The starting design is a nanobody that rests against a Rieske-like [2Fe-2S] domain-containing protein from Ferrimonas balearica, touching it with all three CDR loops and part of its framework. Structures and effects on binding here all come from computation, with nothing measured at the bench.

Target sequence: MPWIPLPPADLPSLPNHLQLSQTFPDLLLYQDPYSHRLYAMHNRNPLNLAEALMDGVVVHLGEHPVLAIADAHFALATGDCLELPAMALPVVPTRRWQQQMEIYLPSH

Starting nanobody, numbered sequentially rather than by an antibody scheme: QVQLQESGGGLVQAGGSLRLSCAASGNIDDDTYMGWYRQAPGKEREFVAGILSGSTAYADSVKGRFTISRDNAKNTVYLQMNSLKPEDTAVYYCAAYEFDDFSFYWGQGTQVTVSS

Predicted starting complex, target first:
């Protein structure tokens, strides 16, 4: 099964920015400081902008984290781009399993 | 679920102004994303302007000419369009994004025609 444990030392700590995983190449991570939910995505900007996804700021709209970068907004739960509905962040599923955080990497 | 109704479209000469309105049937607030999109004949629907929690964004082609605004008391979003050009001719759609179900909701559209 392509569910892979994320090492606890690789859990991100920044409250409002994405962090690059030290364990998995091209994986960006965000742990919501309020819900403790882990969000993951591949480090590829779908808008082909000059700015990297790590330059974006995570803001909360109610309970929902949103990545704001340049003039674009992405819902972290689905990767949906609000300005360009056909575009999305390449989100990676996460889960808590047997008291560990896991990520879904079928090519690993 | 949100239902949206656009109004204020019409025929205007180049250099003129129009104000579009989008009335919502459900409650909208600062946490509801609202946007304007447009589609010219034979082209893809494109982003025009969006508003979320007081932050606004605009397509480059309309910056400085168009202004999006929200009146939560009237449950309505506006698009003020100034210095209109023939290239602005399109059907204009209002949209809302609901974070509770991660879905876009669209209006039926209103035609804007800018004559030279």
């Amino acid at each position: 099964m392509p569910w892979i444990p994320l090492p606890p030392a690789d859990l991100p700590s920044l409250p409002n920015h994405l962090q690059l995983s030290q364990t998995f190449p091209d994986l960006l991570l965000y742990q919501d400081p309020y819900s403790h939910r882990l969000y993951a995505m591949h480090n590829r900007n779908p808008l082909n902008l000059a700015e990297a996804l790590m330059d974006g700021v995570v803001v909360h709209l109610g309970e929902h984290p949103v990545l704001a970068i340049a003039d674009a907004h992405f819902a972290l739960a689905t990767g949906d781009c609000l300005e360009l509905p056909a575009m999305a962040l390449p989100v990676v599923p996460t889960r808590r399993w047997q008291q560990q955080m896991e990520i879904y990497l079928p090519s690993h | 679920q949100v239902q949206l109704q656009e109004s204020g479209g019409g025929l205007v000469q180049a250099g003129g102004s129009l104000r579009l309105s989008c009335a919502a049937s459900g409650n909208i607030d600062d946490d509801t994303y609202m946007g304007w999109y447009r589609q010219a004949p034979g082209k893809e629907r494109e982003f025009v302007a969006g508003i979320l929690s007081g932050s606004t964004a605009y397509a480059d082609s309309v910056k400085g000419r168009f202004t999006i605004s929200r009146d939560n008391a009237k449950n309505t979003v506006y698009l003020q369009m100034n210095s209109l050009k023939p290239e602005d001719t399109a059907v204009y759609y209002c949209a809302a994004y609901e974070f509770d179900d991660f879905s876009f909701y669209w209006g039926q559209g209103t035609q804007v025609t800018v004559s030279s």

The binder's CDR3 brings a cluster of aromatic rings. Tyr97 hydrogen-bonds to target Asp80 and leans on Leu82, while Phe99 covers target Leu61, His64, Val66 and Ala75. Phe102 meets target Ala77 and Thr78, and Phe104 lies against target Leu82 and Pro85.

From CDR1 and CDR2, Asp31 and Leu52 reach target Leu61, Tyr33 touches target Leu82, and Ala57 sits by target Asp71. Framework residues Tyr37, Phe47 and Trp106 line the target's stretch from Leu82 to Pro85, and binder Lys63 forms a salt bridge with target Asp71. This is the first working design, against which mutations are judged until something replaces it.

Q: What does Y58F + Y97V do?

A: It is expected to hurt binding badly, and no reliable pose emerges. Binder Tyr58 only grazes target Asp71, whereas Tyr97 offers a hydrogen bond to target Asp80 and a ring against Leu82. Valine can supply neither, making it the likelier culprit, though this trial cannot separate the two mutations.

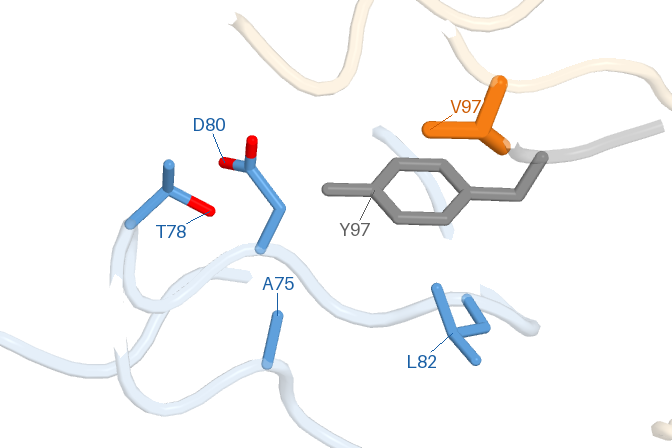
Y97V beside target Ala75, Thr78, Asp80 and Leu82, with the old side chain gray, the new one orange and target residues blue. Dashes in these pictures mark polar contacts in a single prediction; the discussion ignores those that don't recur across predictions.

Q: How about Y58F + Y97N + F104M?

A: This too is expected to hurt greatly, leaving the nanobody's placement uncertain. Asparagine can form hydrogen bonds but may be too short to reach target Asp80 as tyrosine does. Methionine also replaces the flat ring against target Leu82 and Pro85 with a flexible chain, so several causes are possible.

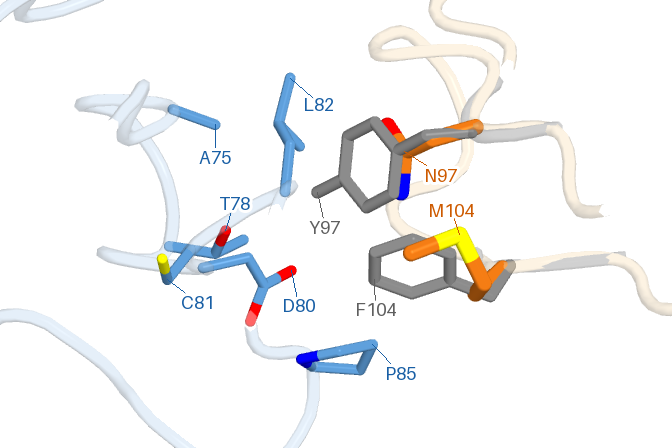
Y97N + F104M laid onto the earlier design's pose, near target Thr78, Asp80, Leu82 and Pro85.

Q: What comes of S55I + A57L + F104W?

A: The trio is expected to help, and it becomes the working design. In CDR2, Ser55 had no steady contact, but Ile55 reaches target Leu61, and Leu57 settles on target His73 where alanine touched Asp71. Trp104 keeps the old ring's partners, target Leu82 and Pro85.

The binder gives up Lys63's salt bridge and Phe99's contacts with target Leu61 and Val66. The added nonpolar contact in CDR2 may outweigh those losses, but no single mutation can claim the gain.

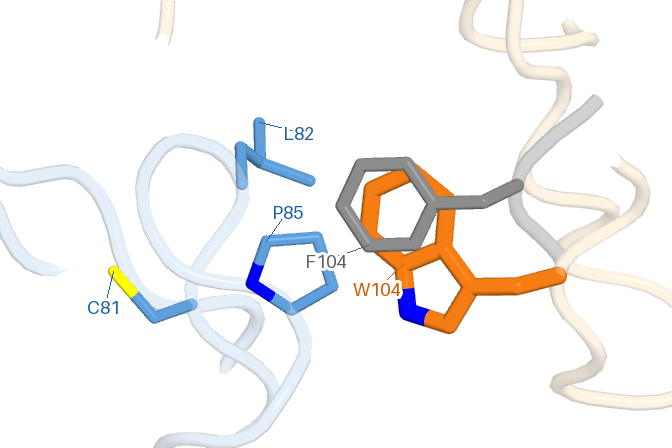
F104W alongside target Cys81, Leu82 and Pro85.

Q: Where does D31E + L57Q + Y97W lead?

A: It is expected to hurt severely, with no trustworthy pose. Binder Asp31 now only brushes target His64, but Leu57 rests on target His73, and Tyr97 hydrogen-bonds to both Thr78 and Asp80 of the target. Glutamine makes the first of those two anchors polar, and tryptophan strips the second of its hydroxyl. Either could matter.

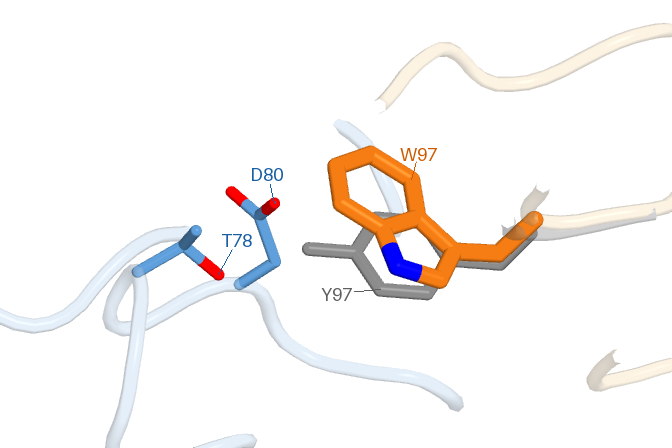
Y97W laid onto the earlier design's pose, next to target Thr78 and Asp80.

Q: What happens with L57Y + F99W?

A: Expect this pair to hurt a great deal, as the complex has no dependable arrangement. Both mutations enlarge a binder side chain that already touches a target histidine, Leu57 at His73 and Phe99 at His64. Crowding is a plausible but unconfirmed explanation.

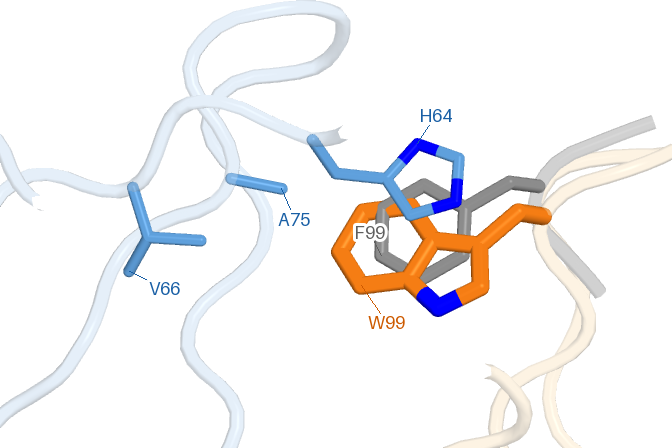
F99W with target His64, Val66 and Ala75.

Q: How does S53H + W104F fare?

A: It is expected to hurt sharply, and the binding pose becomes unclear. Binder Ser53 lies at the fringe of target Leu61 and Gly62, where a histidine ring may not fit. Phenylalanine at 104 already sat on target Leu82 and Pro85 in the starting design, so suspicion leans toward the histidine.

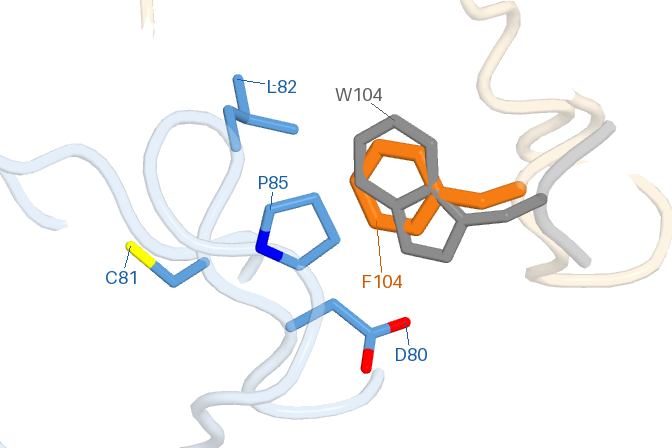
W104F near target Asp80, Cys81, Leu82 and Pro85.

Q: What is the effect of W104G?

A: On its own, this mutation is expected to hurt badly, and no convincing pose remains. Glycine removes the whole side chain that covered target Leu82 and Pro85, and it may loosen CDR3 as well. That nonpolar patch appears to need covering.

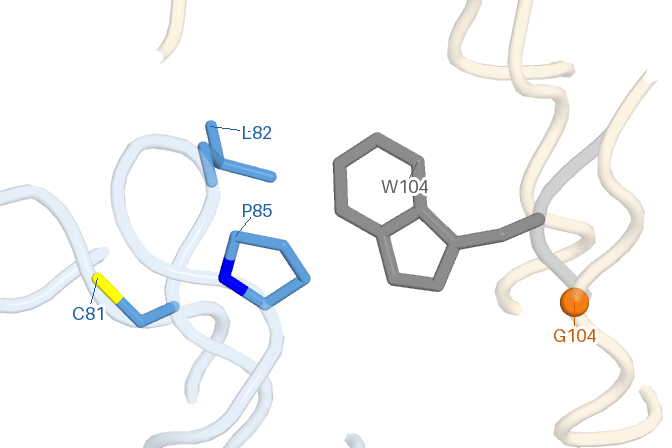
W104G against target Cys81, Leu82 and Pro85.

Q: And L52W + Y97W?

A: The pair is expected to hurt heavily, again without a reliable pose. One tryptophan puts a bulky double ring where binder Leu52 meets target Leu61. The other replaces the tyrosine that hydrogen-bonds to target Thr78 and Asp80. Both Y97W variants lose their pose, although neither tests that mutation alone.

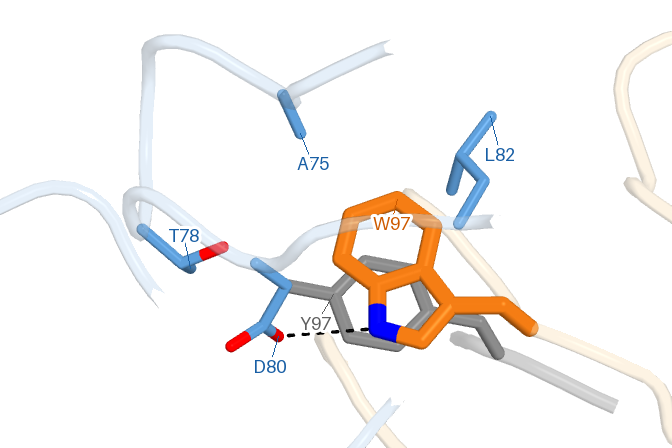
Y97W among target Ala75, Thr78, Asp80 and Leu82.

Q: What does D31N bring?

A: It is expected to make no real difference, so the working design keeps Asp31. Aspartate and asparagine are similar in size, and each only skims target His64. At this stage the negative charge seems to matter little.

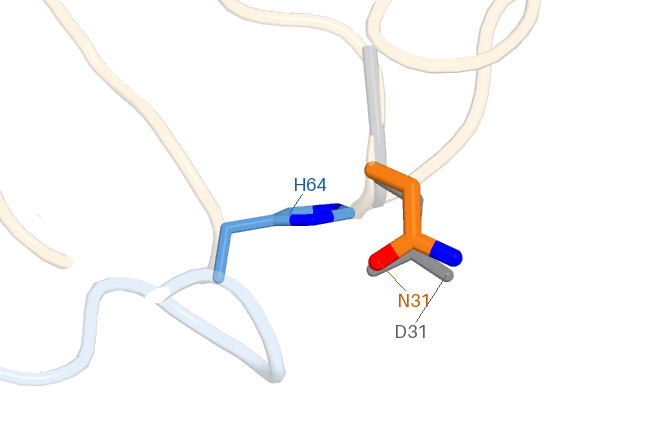
D31N next to target His64.

Q: How does E98R + F102R turn out?

A: These arginines are expected to help, and both join the working design. Phe102 simply lay against target Ala77 and Thr78. Arg102 keeps contact with Thr78, hydrogen-bonds to its backbone and forms a salt bridge with target Asp80. A long, positively charged hydrogen-bond donor is a natural match for this acidic loop.

Binder position 98 has no steady contact before or after, though its charge reversal could act at a distance. Elsewhere, binder Asp31 gains a hydrogen bond and packing with target His64, while binder Tyr37 slips off target Pro85.

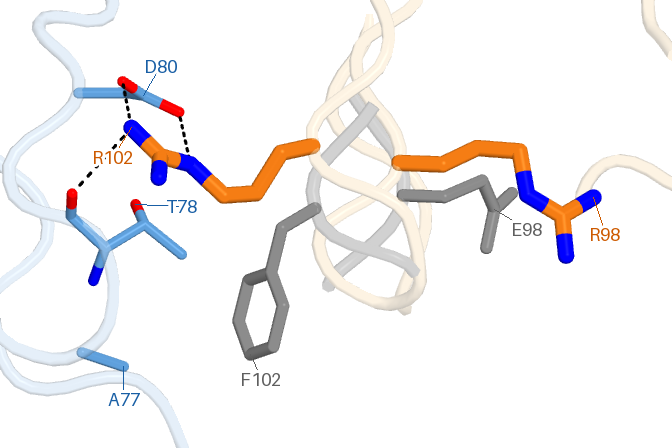
E98R + F102R, with target Ala77, Thr78 and Asp80.

Q: What about F99Y?

A: It is expected to hurt. Tyrosine touches target His64 and Ala75 just as phenylalanine does, so the contacts do not explain the decline. One possibility is that the added hydroxyl sits in largely nonpolar surroundings without a partner.

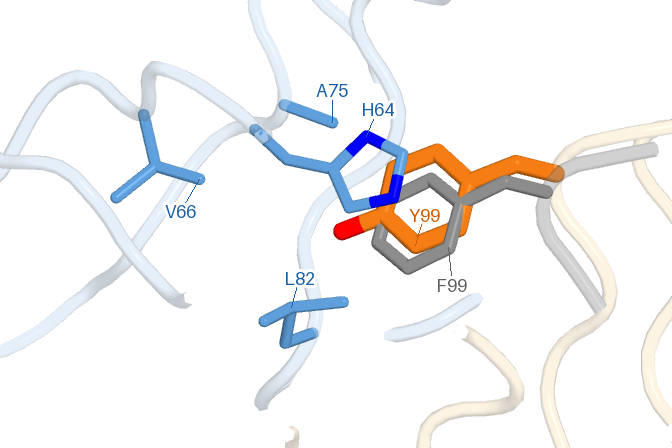
F99Y amid target His64, Val66, Ala75 and Leu82.

Q: What follows from D31K + R102N?

A: Together they are expected to hurt a lot. Lys31 trades the hydrogen bond to target His64 for a salt bridge with target Glu63. Asn102 still touches target Thr78 but loses both the backbone hydrogen bond and the bridge to Asp80. Binder Tyr37 regains target Pro85, yet the new contacts apparently cannot repay the losses.

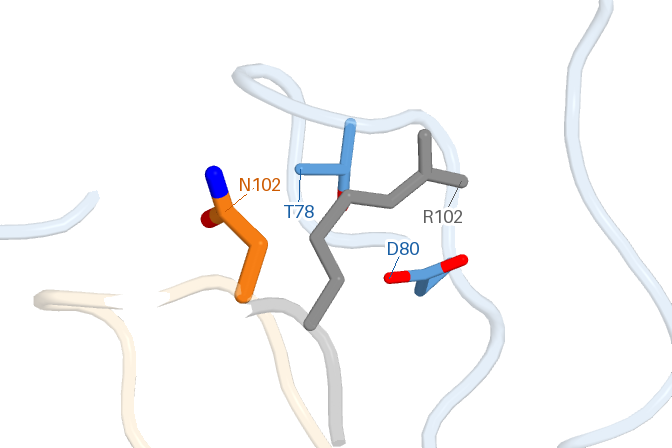
R102N beside target Thr78 and Asp80.

Q: How does the design respond to Y33P + Y97H?

A: The mutations are expected to hurt severely, and the nanobody finds no credible pose. Proline removes the Tyr33 ring from target Leu82 and constrains the binder's backbone. Histidine is aromatic and polar, but shorter than tyrosine, so it may miss target Thr78 and Asp80. The blame cannot be divided.

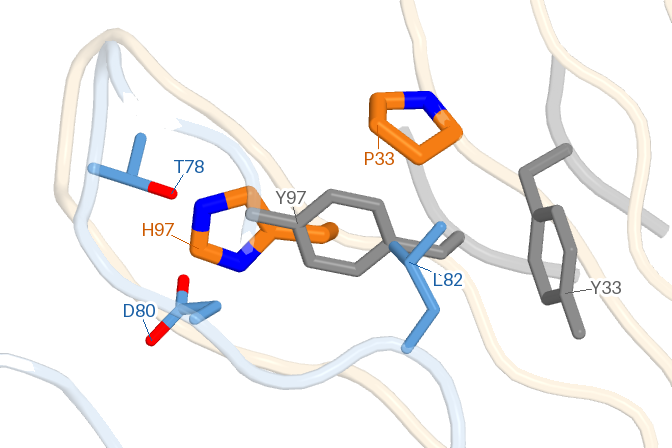
Y33P + Y97H near target Thr78, Asp80 and Leu82.

Q: What is the result of I55S + R102Y + W104F?

A: This combination is expected to hurt greatly. Ser55 hardly reaches target Leu61, where isoleucine packed. Tyr102 lies on target Ala77 and Thr78 without arginine's hydrogen bond or salt bridge. Phe104 retains target Leu82 and Pro85, so the visible losses are at the other two positions.

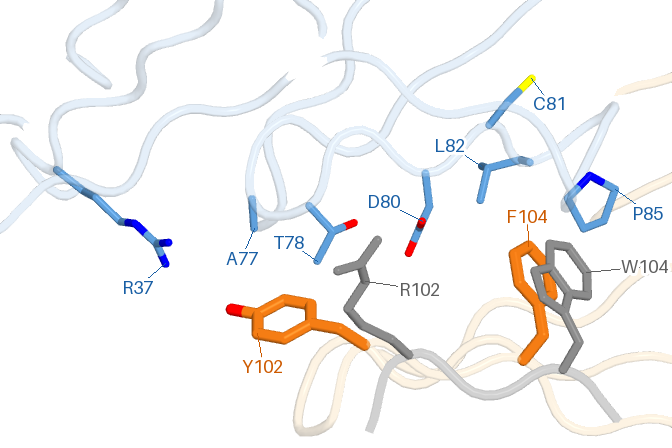
R102Y + W104F with target Ala77, Thr78, Asp80, Leu82 and Pro85.

Q: What does W104F do by itself?

A: It is expected to leave binding about the same, and Trp104 stays. Both rings cover target Leu82 and Pro85, and binder Tyr97 picks up a contact with target Leu82. This suggests that either ring will serve, and that the large drops in earlier trials containing W104F owe more to the accompanying mutations.

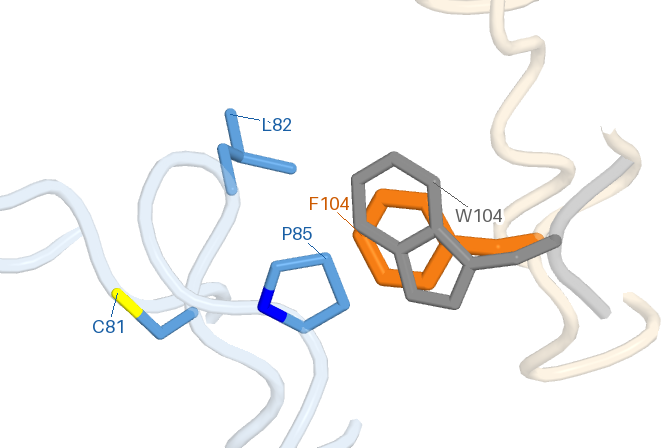
W104F over target Cys81, Leu82 and Pro85.

Q: How does F99L play out?

A: Leucine here is expected to hurt. It keeps target His64 but no longer reaches Ala75. Taken with the tyrosine result, this points to a site that prefers phenylalanine's full length without a polar tip.

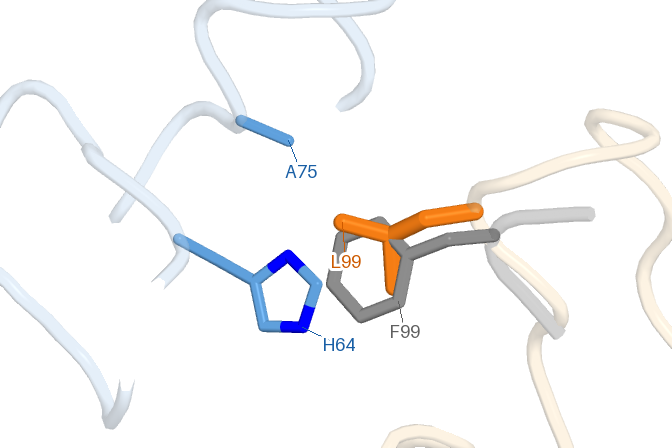
F99L facing target His64 and Ala75.

Q: What happens with L52V?

A: This mutation is expected to help, and the working design adopts it. Valine touches target Leu61 just as leucine did, and the new contacts appear in CDR3. Binder Tyr97 and Phe99 both reach target Leu82, and Arg102 packs against target Asp80 as well as pairing with its charge. The smaller side chain may let the whole nanobody settle closer.

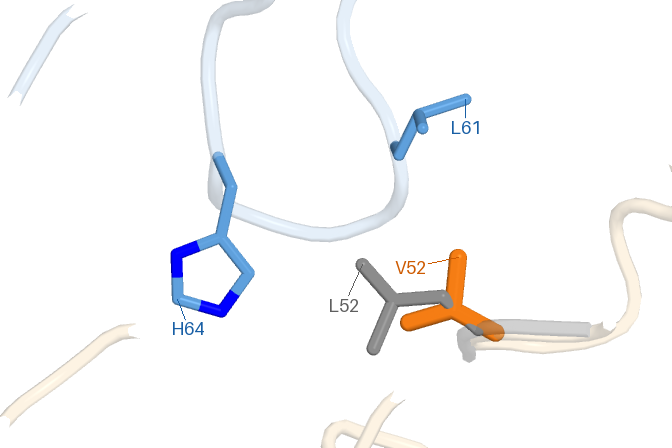
L52V by target Leu61 and His64.

Q: What comes of L57R?

A: It is expected to hurt badly. Arg57 keeps contact with target His73 and even adds a hydrogen bond to it. However, binder Phe99 leaves target Leu82, and Arg102 loses its hydrogen bond to target Thr78 and its packing on Asp80. Accommodating the long arginine may shift the binder at CDR3's expense.

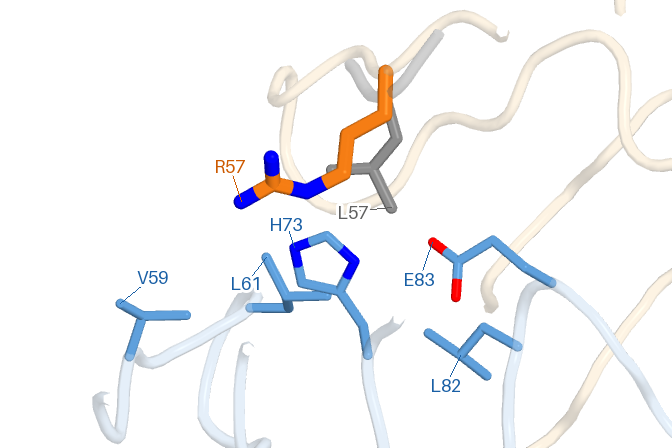
L57R with target Val59, Leu61, His73, Leu82 and Glu83.

Q: How does D100R + R102F fare?

A: The pair is expected to hurt. Asp100 only grazed target His64, and Arg100 finds no steady partner. Phe102 returns to target Ala77 and Thr78, giving up the hydrogen bond and salt bridge, while binder Phe99 loses target Leu82. A positive charge elsewhere in CDR3 does not seem to substitute for one placed at target Asp80.

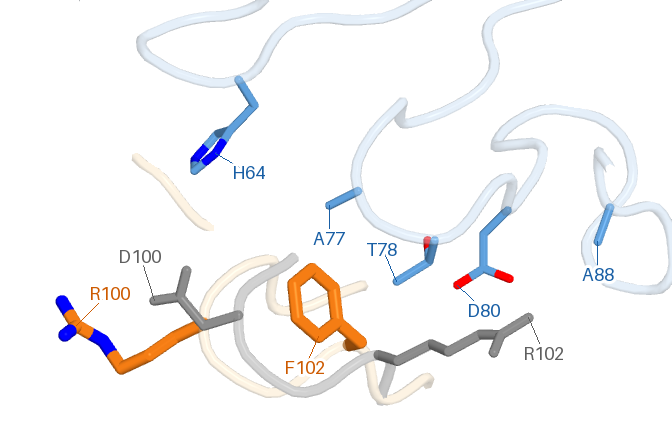
D100R + R102F near target His64, Ala77, Thr78 and Asp80.

The best design overall is the working design that adopted L52V. It carries L52V + S55I + A57L + E98R + F102R + F104W, has a confidently modelled interface, and is predicted to bind far better than the starting nanobody.

Final sequence: QVQLQESGGGLVQAGGSLRLSCAASGNIDDDTYMGWYRQAPGKEREFVAGIVSGITLYADSVKGRFTISRDNAKNTVYLQMNSLKPEDTAVYYCAAYRFDDRSWYWGQGTQVTVSS

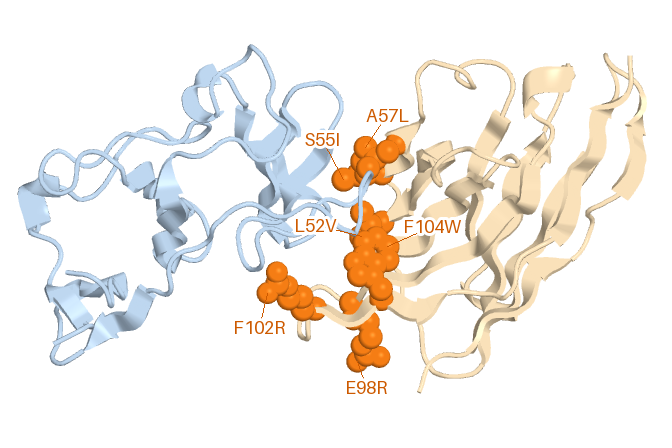
The whole final complex, with the target pale blue, the binder pale orange and side chains that differ from the start as orange spheres.

So what does this target want? At its Thr78 and Asp80, the predictions favor long hydrogen-bond donors: tyrosine at binder position 97 and arginine at 102, which adds a salt bridge. Every variant replacing either one fares worse, although each also carries other mutations.

Around target Leu82 and Pro85, the predictions favor aromatic cover, with tryptophan or phenylalanine at binder position 104. Binder Tyr33, Tyr37, Phe47 and Trp106 complete that face, though none is tested alone. Phenylalanine is preferred at 99, spanning target His64, Ala75 and Leu82. CDR2 does best with moderately sized nonpolar side chains, Val52 and Ile55 on target Leu61 and Leu57 on target His73.

The predictions argue against glycine at binder position 104, tyrosine or leucine at 99 and arginine at 57, and less directly against bulky rings in CDR2. Two like-charge pairings remain, binder Asp31 near target Glu63 and binder Asp60 near target Asp71, with no evidence here that relieving them helps. Above all, the modelled results favor keeping CDR3's contacts intact over gaining an isolated hydrogen bond or salt bridge elsewhere.